Substitutions in a minibinder against a DUF7878 domain-containing protein

The surface that the binder covers on this DUF7878 domain-containing protein has two parts: a helical patch where charged side chains lie beside small hydrophobic ones, and a loop that presents a methionine and a tyrosine between two aspartates. The binder, a 75-residue minibinder, meets this surface with its second and third helices. All structures and binding outcomes here are computed from modelled interfaces, not measured.

Target sequence: MGSARGDQALKFACRNFGAPDLRRRGLTASSAPVAVLLVDIEADLAISDGSRTLWNEERFPVAELARALSLWLRLPDGERGNFTFDSMTYDVLGAVRITASDEGWQVGSVFAADAPIPPVTWESLLPELVDFIEEVRDRVTALGINPDFIPGF

Starting binder: GNPILEELLDRLQAKDGLTEVHYDVIYDIIEKIYRANGNTLTEQSLEKIVSVAKKHFGIDISLEELKKIYKEVVS

Folding the sequences together gives this model.
């Protein structure tokens, strides 16, 4: 890949990461069911190209997303297909979508269809997805929660 | 909170006998869907709520009863 590049390295970043309602629900980090953790753990999620934010959502279910992405990445290459986030807290599919095309992989959202992120190569996207999943696992661990419900790498 | 959603969940809890934790988490799920739809629940929202309750919490909520209750609450 010498000169022509239709891609930039995307970065998935979390701010204000937390599980704000566990204590109020009478749950501890060790006692909370996985379904509750997937709903309660949230962060402001931003996707950027290293210089500017391309897309963001506040109070996003980042643990649920990370778990879904981790499971998707574990599928064999010929069976993986496109990613469509199916969240307990959205009544539509595709709050995050990752779609293959002739120009590469497009990360997008049904809520931002009029501002598409340019496609990137799988070679550049995969490490960023793994980094996001591992960041979420690390943040979960820092809250005192066992991260195993989000399979790691 | 939201008095519409509180009344909706109060009627569901009285009918189905939800535990306090399940009630609270399902309220949170419904509130998030409600906000994402511009402070309303559509028929698609109600279908999603029934599906999530069953799949992730093992709770059977009648879709027709949920529709009736929501319609009465927002009257």

Each design makes one substitution in the working design, the best binder so far, and is compared with it.

Design 1. K48L replaces a lysine on the binder's third helix that forms a salt bridge with target D86, hydrogen-bonds to the backbone of S87 and Y90, and rests against M88 and D91. The variant is predicted to be a much weaker binder than the working design. Leucine lies along the target loop from M88 to D91 but makes none of the polar contacts, which suggests that this site needs the lysine's charged tip.

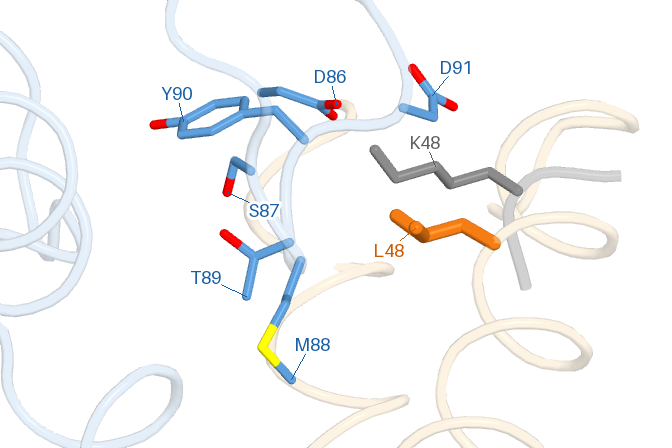
K48L beside the target loop from D86 to D91, with the old side chain in gray, the new one in orange and target residues in blue. Dashes in these pictures mark polar contacts in a single prediction; the text follows the consensus of the predictions, so the two can differ.

Design 2. D28N removes the charge from a second-helix aspartate that pairs with target R25 but also sits near the acidic D21 and D40. The predicted change in binding is negligible, and the working design stays. Asparagine hydrogen-bonds to target D21, so relief from repulsion may offset the lost salt bridge.

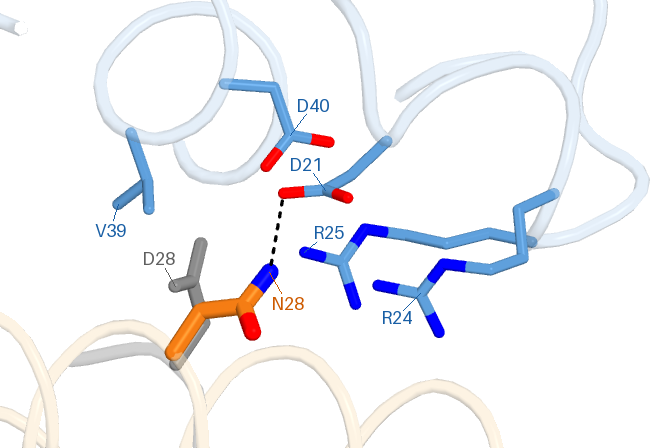
D28N with target D21, R24, R25, V39 and D40.

Design 3. I29M puts a flexible side chain in place of a branched one on the second helix, where it packs against target V39. In the model, this probably lowers affinity. Methionine only grazes target V39, M88 and T89, and binder I33 loses contact with target Y90. The compact isoleucine seems to fit this space better.

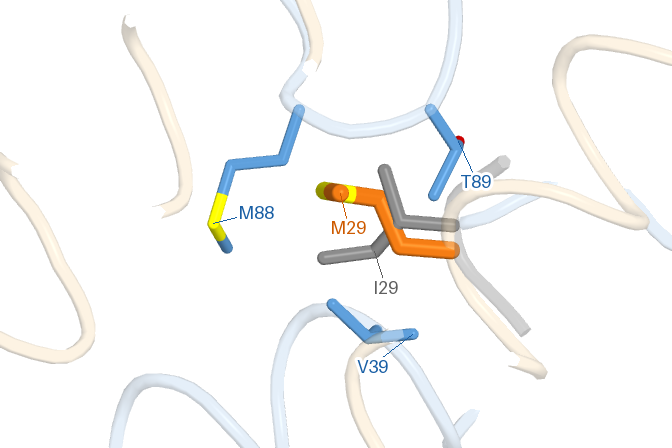
I29M with target V39, M88 and T89.

Design 4. D28Y places an aromatic ring at the position between target R25 and the acidic D21 and D40. Carrying it, the binder is expected to interact far more weakly than the working design. Tyrosine touches all of these, along with target V36 and V39, and hydrogen-bonds to D40. However, binder D24 loses its salt bridge to target R24, and binder K32 leaves target T89. The ring probably wins its contacts by displacing the helix.

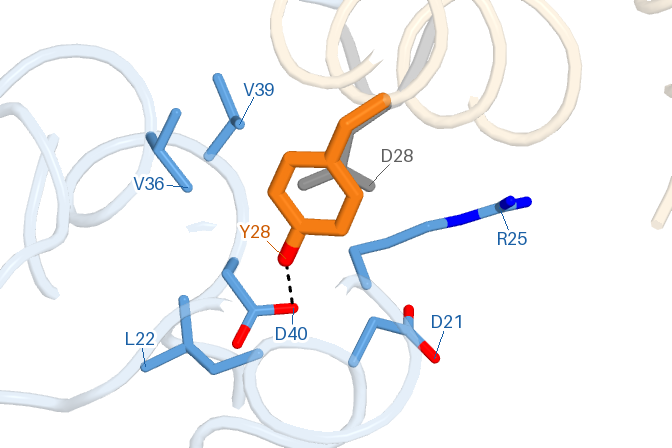
D28Y with target D21, R25, V36, V39 and D40, the old binder laid onto the new pose.

Design 5. I33T shortens a second-helix side chain that lies against target T89, Y90 and D91, and makes it polar. This variant is modelled as a much weaker binder. Threonine hardly reaches target T89 and D91 and no longer meets Y90, so the likely cost is lost nonpolar coverage of the loop.

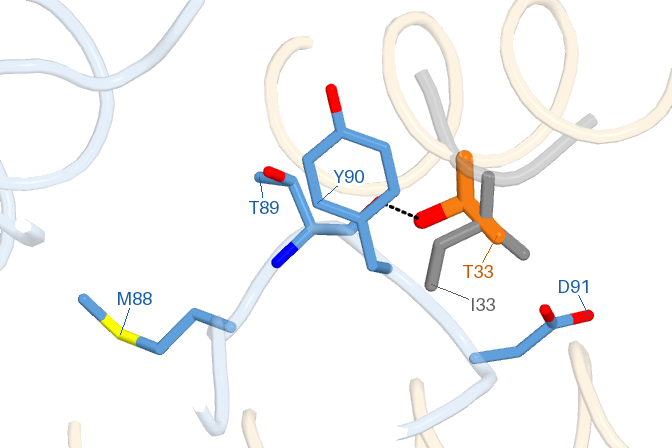
I33T with target M88, T89, Y90 and D91.

Design 6. D24S changes a second-helix aspartate that forms salt bridges with target R24 and R25. The computed effect is an increase in binding, and D24S enters the working design. Serine hydrogen-bonds to target R25, and elsewhere binder F57 comes to rest on target M88. Giving up salt bridges is not an obvious route to a gain, but a small polar group may let the binder settle better while still engaging the arginine.

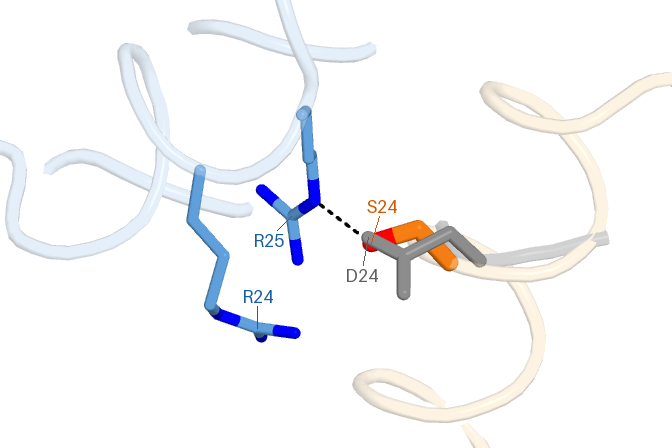
D24S with target R24 and R25.

Design 7. V52L lengthens a third-helix side chain that packs against target M88. According to the model, affinity probably falls sharply. Leucine still touches M88, but binder V25 and I29 come away from target V39, and binder K32 from target T89. The extra bulk appears to push the neighboring helix out of position.

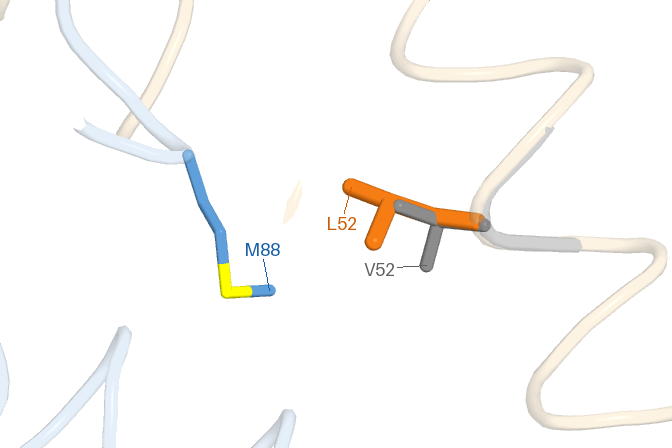
V52L with target M88, the old binder laid onto the new pose.

Design 8. S45F replaces a small third-helix residue that hydrogen-bonds to target D91. With this substitution, the predicted interaction is far weaker than that of the working design. Phenylalanine only brushes D91, binder Q44 loses its bond to the D91 backbone, and binder K48 loses its salt bridge to target D86. A ring cannot stand in for the hydroxyl, and it probably disturbs the surrounding polar network as well.

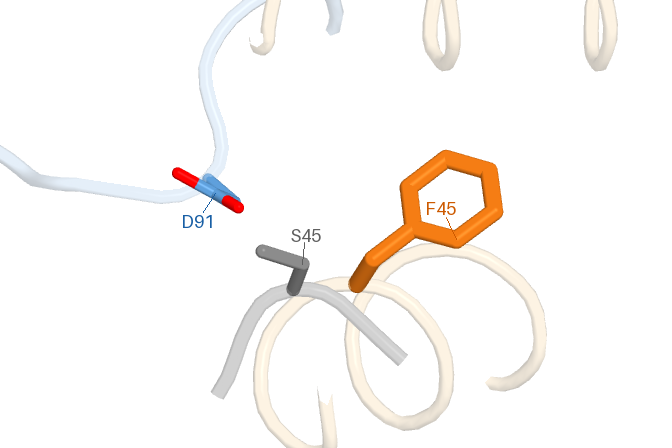
S45F with target D91.

Design 9. I29L moves the branch point of a side chain that, in the working design, packs against target V39, M88 and T89. The variant is a weaker binder by prediction. Leucine loses V39 and makes only glancing contact with M88 and T89, while binder I33 slips off target Y90 and D91. Taken with the methionine result, this suggests that isoleucine's shape matters beyond its hydrophobicity.

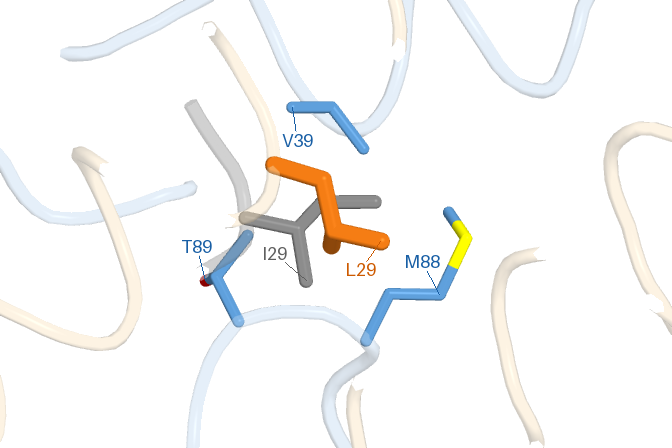
I29L with target V39, M88 and T89.

Design 10. Q44M swaps out a third-helix glutamine that hydrogen-bonds to the backbone of target D91. Computed binding shows essentially no change, and glutamine is kept. Methionine rests against D91 without the hydrogen bond, so that bond may contribute little.

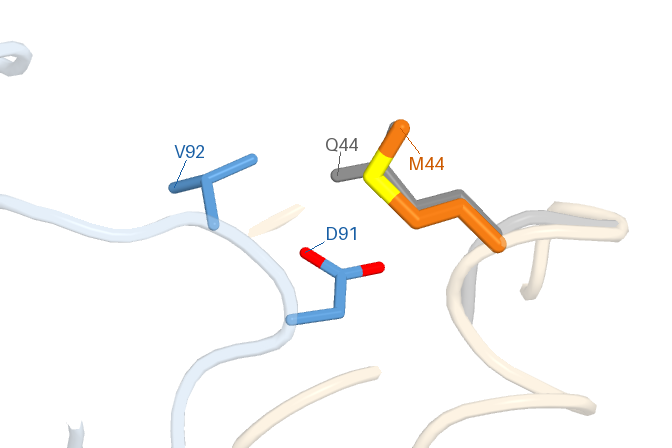
Q44M with target D91 and V92.

Design 11. V52F brings a ring to the position where binder valine meets target M88. The model indicates a probable large drop in affinity. Phenylalanine touches M88 and reaches target A35, but the binder's second helix loses packing against target V39, T89 and Y90. As with leucine, a larger residue here seems to unseat other parts of the interface.

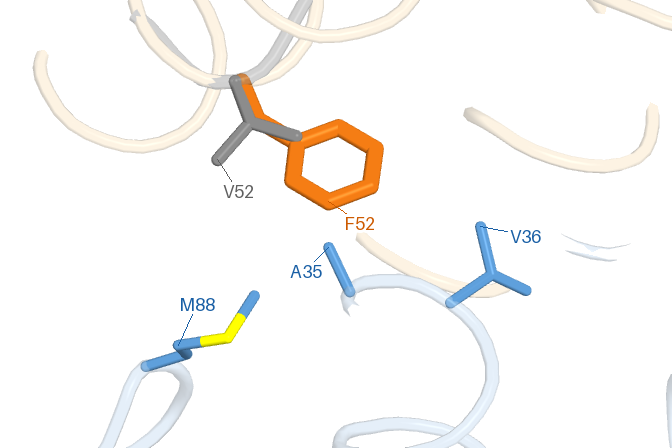
V52F with target A35, V36 and M88, the old binder laid onto the new pose.

Design 12. Q44W puts a bulky ring in place of the glutamine that bonds to the target D91 backbone. The resulting interaction is predicted to match that of the working design, which remains as it is. Tryptophan finds no stable contact with the target, supporting the view that this position is peripheral.

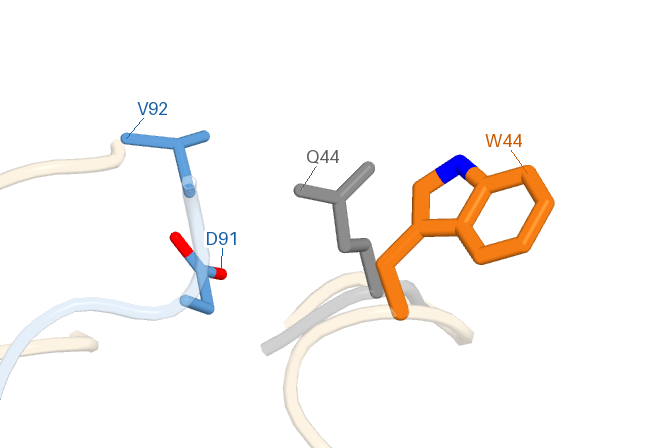
Q44W with target D91 and V92.

Design 13. I33Y enlarges the binder side chain that covers target T89, Y90 and D91. This variant is computed to be a stronger binder, and I33Y joins D24S in the working design. Tyrosine keeps those contacts, extends to target M88 and hydrogen-bonds to its backbone, although binder K48 no longer packs on M88. The likely benefit is a broad, largely nonpolar ring lying against the loop.

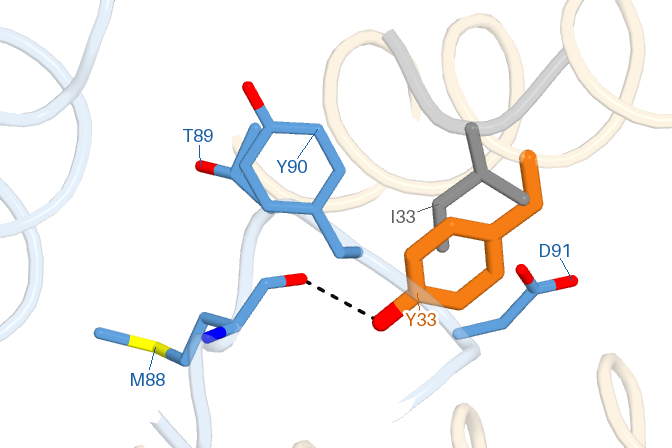
I33Y with target M88, T89, Y90 and D91.

Design 14. K32R keeps the positive charge of a second-helix residue that now packs against target T89. The expected change in binding is close to none, so lysine stays. Arginine retains that packing and adds hydrogen bonds to target Y90 and the backbone of target R59, while binder Y33 loses its packing on target M88. These gains and losses may cancel.

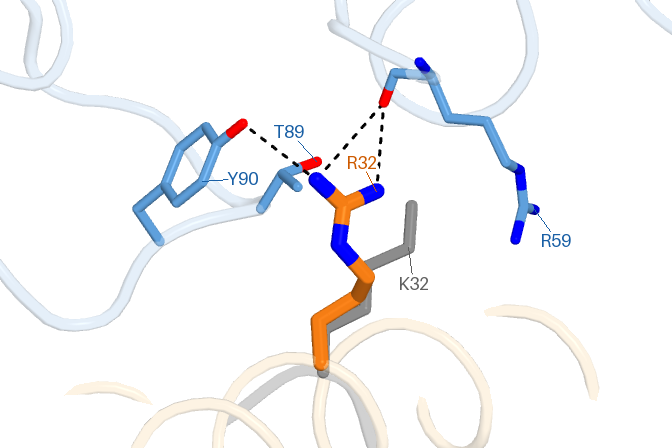
K32R with target R59, T89 and Y90.

Design 15. Y33F removes the hydroxyl from the binder ring that spans target M88 to D91 and bonds to the M88 backbone. By the model's estimate, affinity is probably unaltered, and tyrosine is retained. Phenylalanine lets go of M88 but still covers target T89, Y90 and D91, and binder K32 gains hydrogen bonds to T89 and Y90. The ring therefore seems to matter more than the hydroxyl, though the lysine may be compensating.

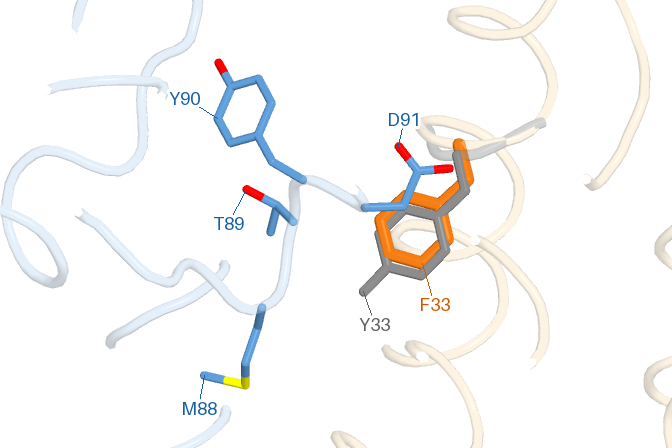
Y33F with target M88, T89, Y90 and D91.

Design 16. V25Y enlarges a second-helix residue that sits against target R25 and V39. With tyrosine here, the modelled interaction is weaker than that of the working design. The new side chain hydrogen-bonds to target R25 and D40 and packs on V36 and V39. Yet binder S24 loses its backbone hydrogen bond with target R25, and binder F57 leaves target M88, which suggests that the ring disrupts the existing fit.

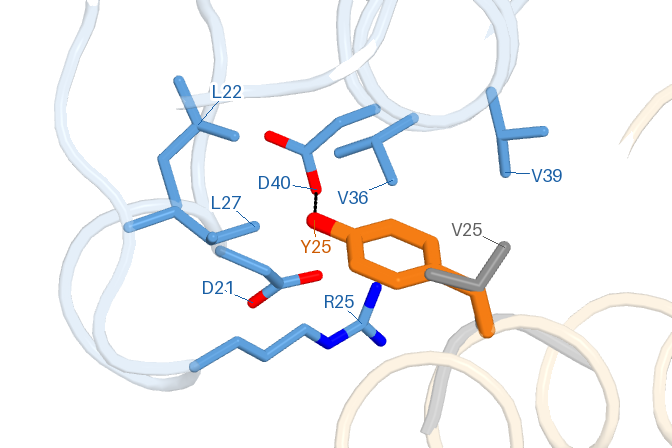
V25Y with target D21, R25, V36, V39 and D40.

Design 17. Y33H puts a smaller, more polar ring where binder tyrosine lies along target M88 to D91. The variant is predicted to bind much more weakly. Histidine keeps the hydrogen bond to the M88 backbone and touches target T89, Y90 and D91, but no longer packs on M88. Farther along the helix, binder V21 and V25 lose contact with target L27 and R25, respectively. Since phenylalanine is tolerated without that hydrogen bond, the ring's size and nonpolar character probably count for more.

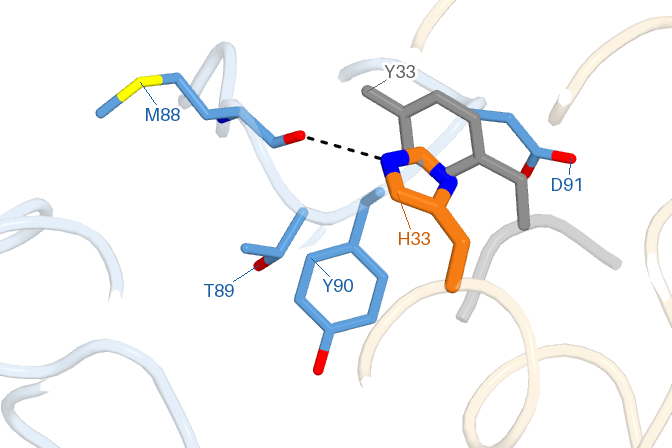
Y33H with target M88, T89, Y90 and D91.

Design 18. N37K adds a positive charge where a second-helix asparagine hydrogen-bonds to target D91. The predicted effect on binding is negligible, and asparagine stays. Lysine forms a salt bridge with D91, but the cost of stripping water from a charge and ordering a long side chain may absorb any gain.

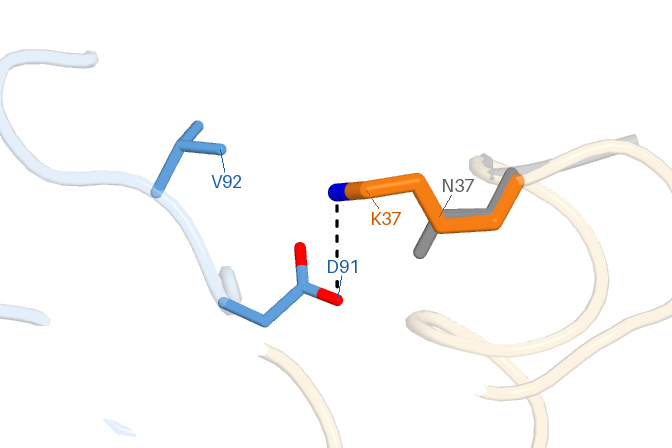
N37K with target D91 and V92.

Design 19. S24V replaces the binder serine that hydrogen-bonds to target R25 through both its side chain and its backbone. In the model, this probably reduces affinity. Valine keeps the backbone bond and packs against R25, but the side-chain bond is gone and binder F57 loses target M88. A small hydroxyl-bearing residue seems to suit this spot better than a branched nonpolar one.

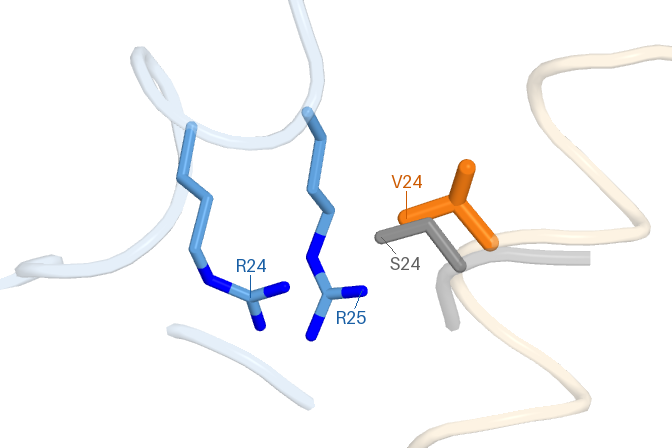
S24V with target R24 and R25.

The best design overall carries D24S/I33Y. It is predicted to bind more strongly than the starting binder, and its interface is modelled with confidence.

Final binder: GNPILEELLDRLQAKDGLTEVHYSVIYDIIEKYYRANGNTLTEQSLEKIVSVAKKHFGIDISLEELKKIYKEVVS

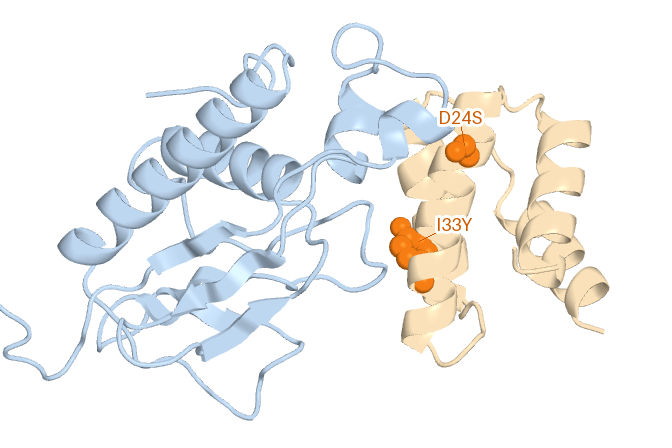
The whole final complex, with the target in pale blue, the binder in pale orange and the side chains that differ from the start as orange spheres.

Against the target loop from D86 to D91, the predictions favor a mix of polar anchors and nonpolar cover. Binder K48 pairs with target D86 and bonds to the loop backbone, binder S45 offers a small hydrogen-bonding group to target D91, and binder position 33 does best with tyrosine or phenylalanine. Hydrophobic replacements at 45 and 48, and threonine or histidine at 33, bring large predicted losses.

Around target V39 and M88, the predictions favor the compact, beta-branched binder residues V25, I29 and V52, and every larger or differently shaped replacement tried there fares worse. Facing target R25, serine is the preferred residue at binder position 24, while position 28 accepts aspartate or asparagine. There is latitude at binder positions 32 (lysine or arginine), 37 (asparagine or lysine) and 44 (glutamine, methionine or tryptophan), though none of these exchanges improves predicted binding. The main thing to avoid is added bulk at binder positions 25, 28 and 52, where new local contacts come with losses elsewhere in the modelled interface.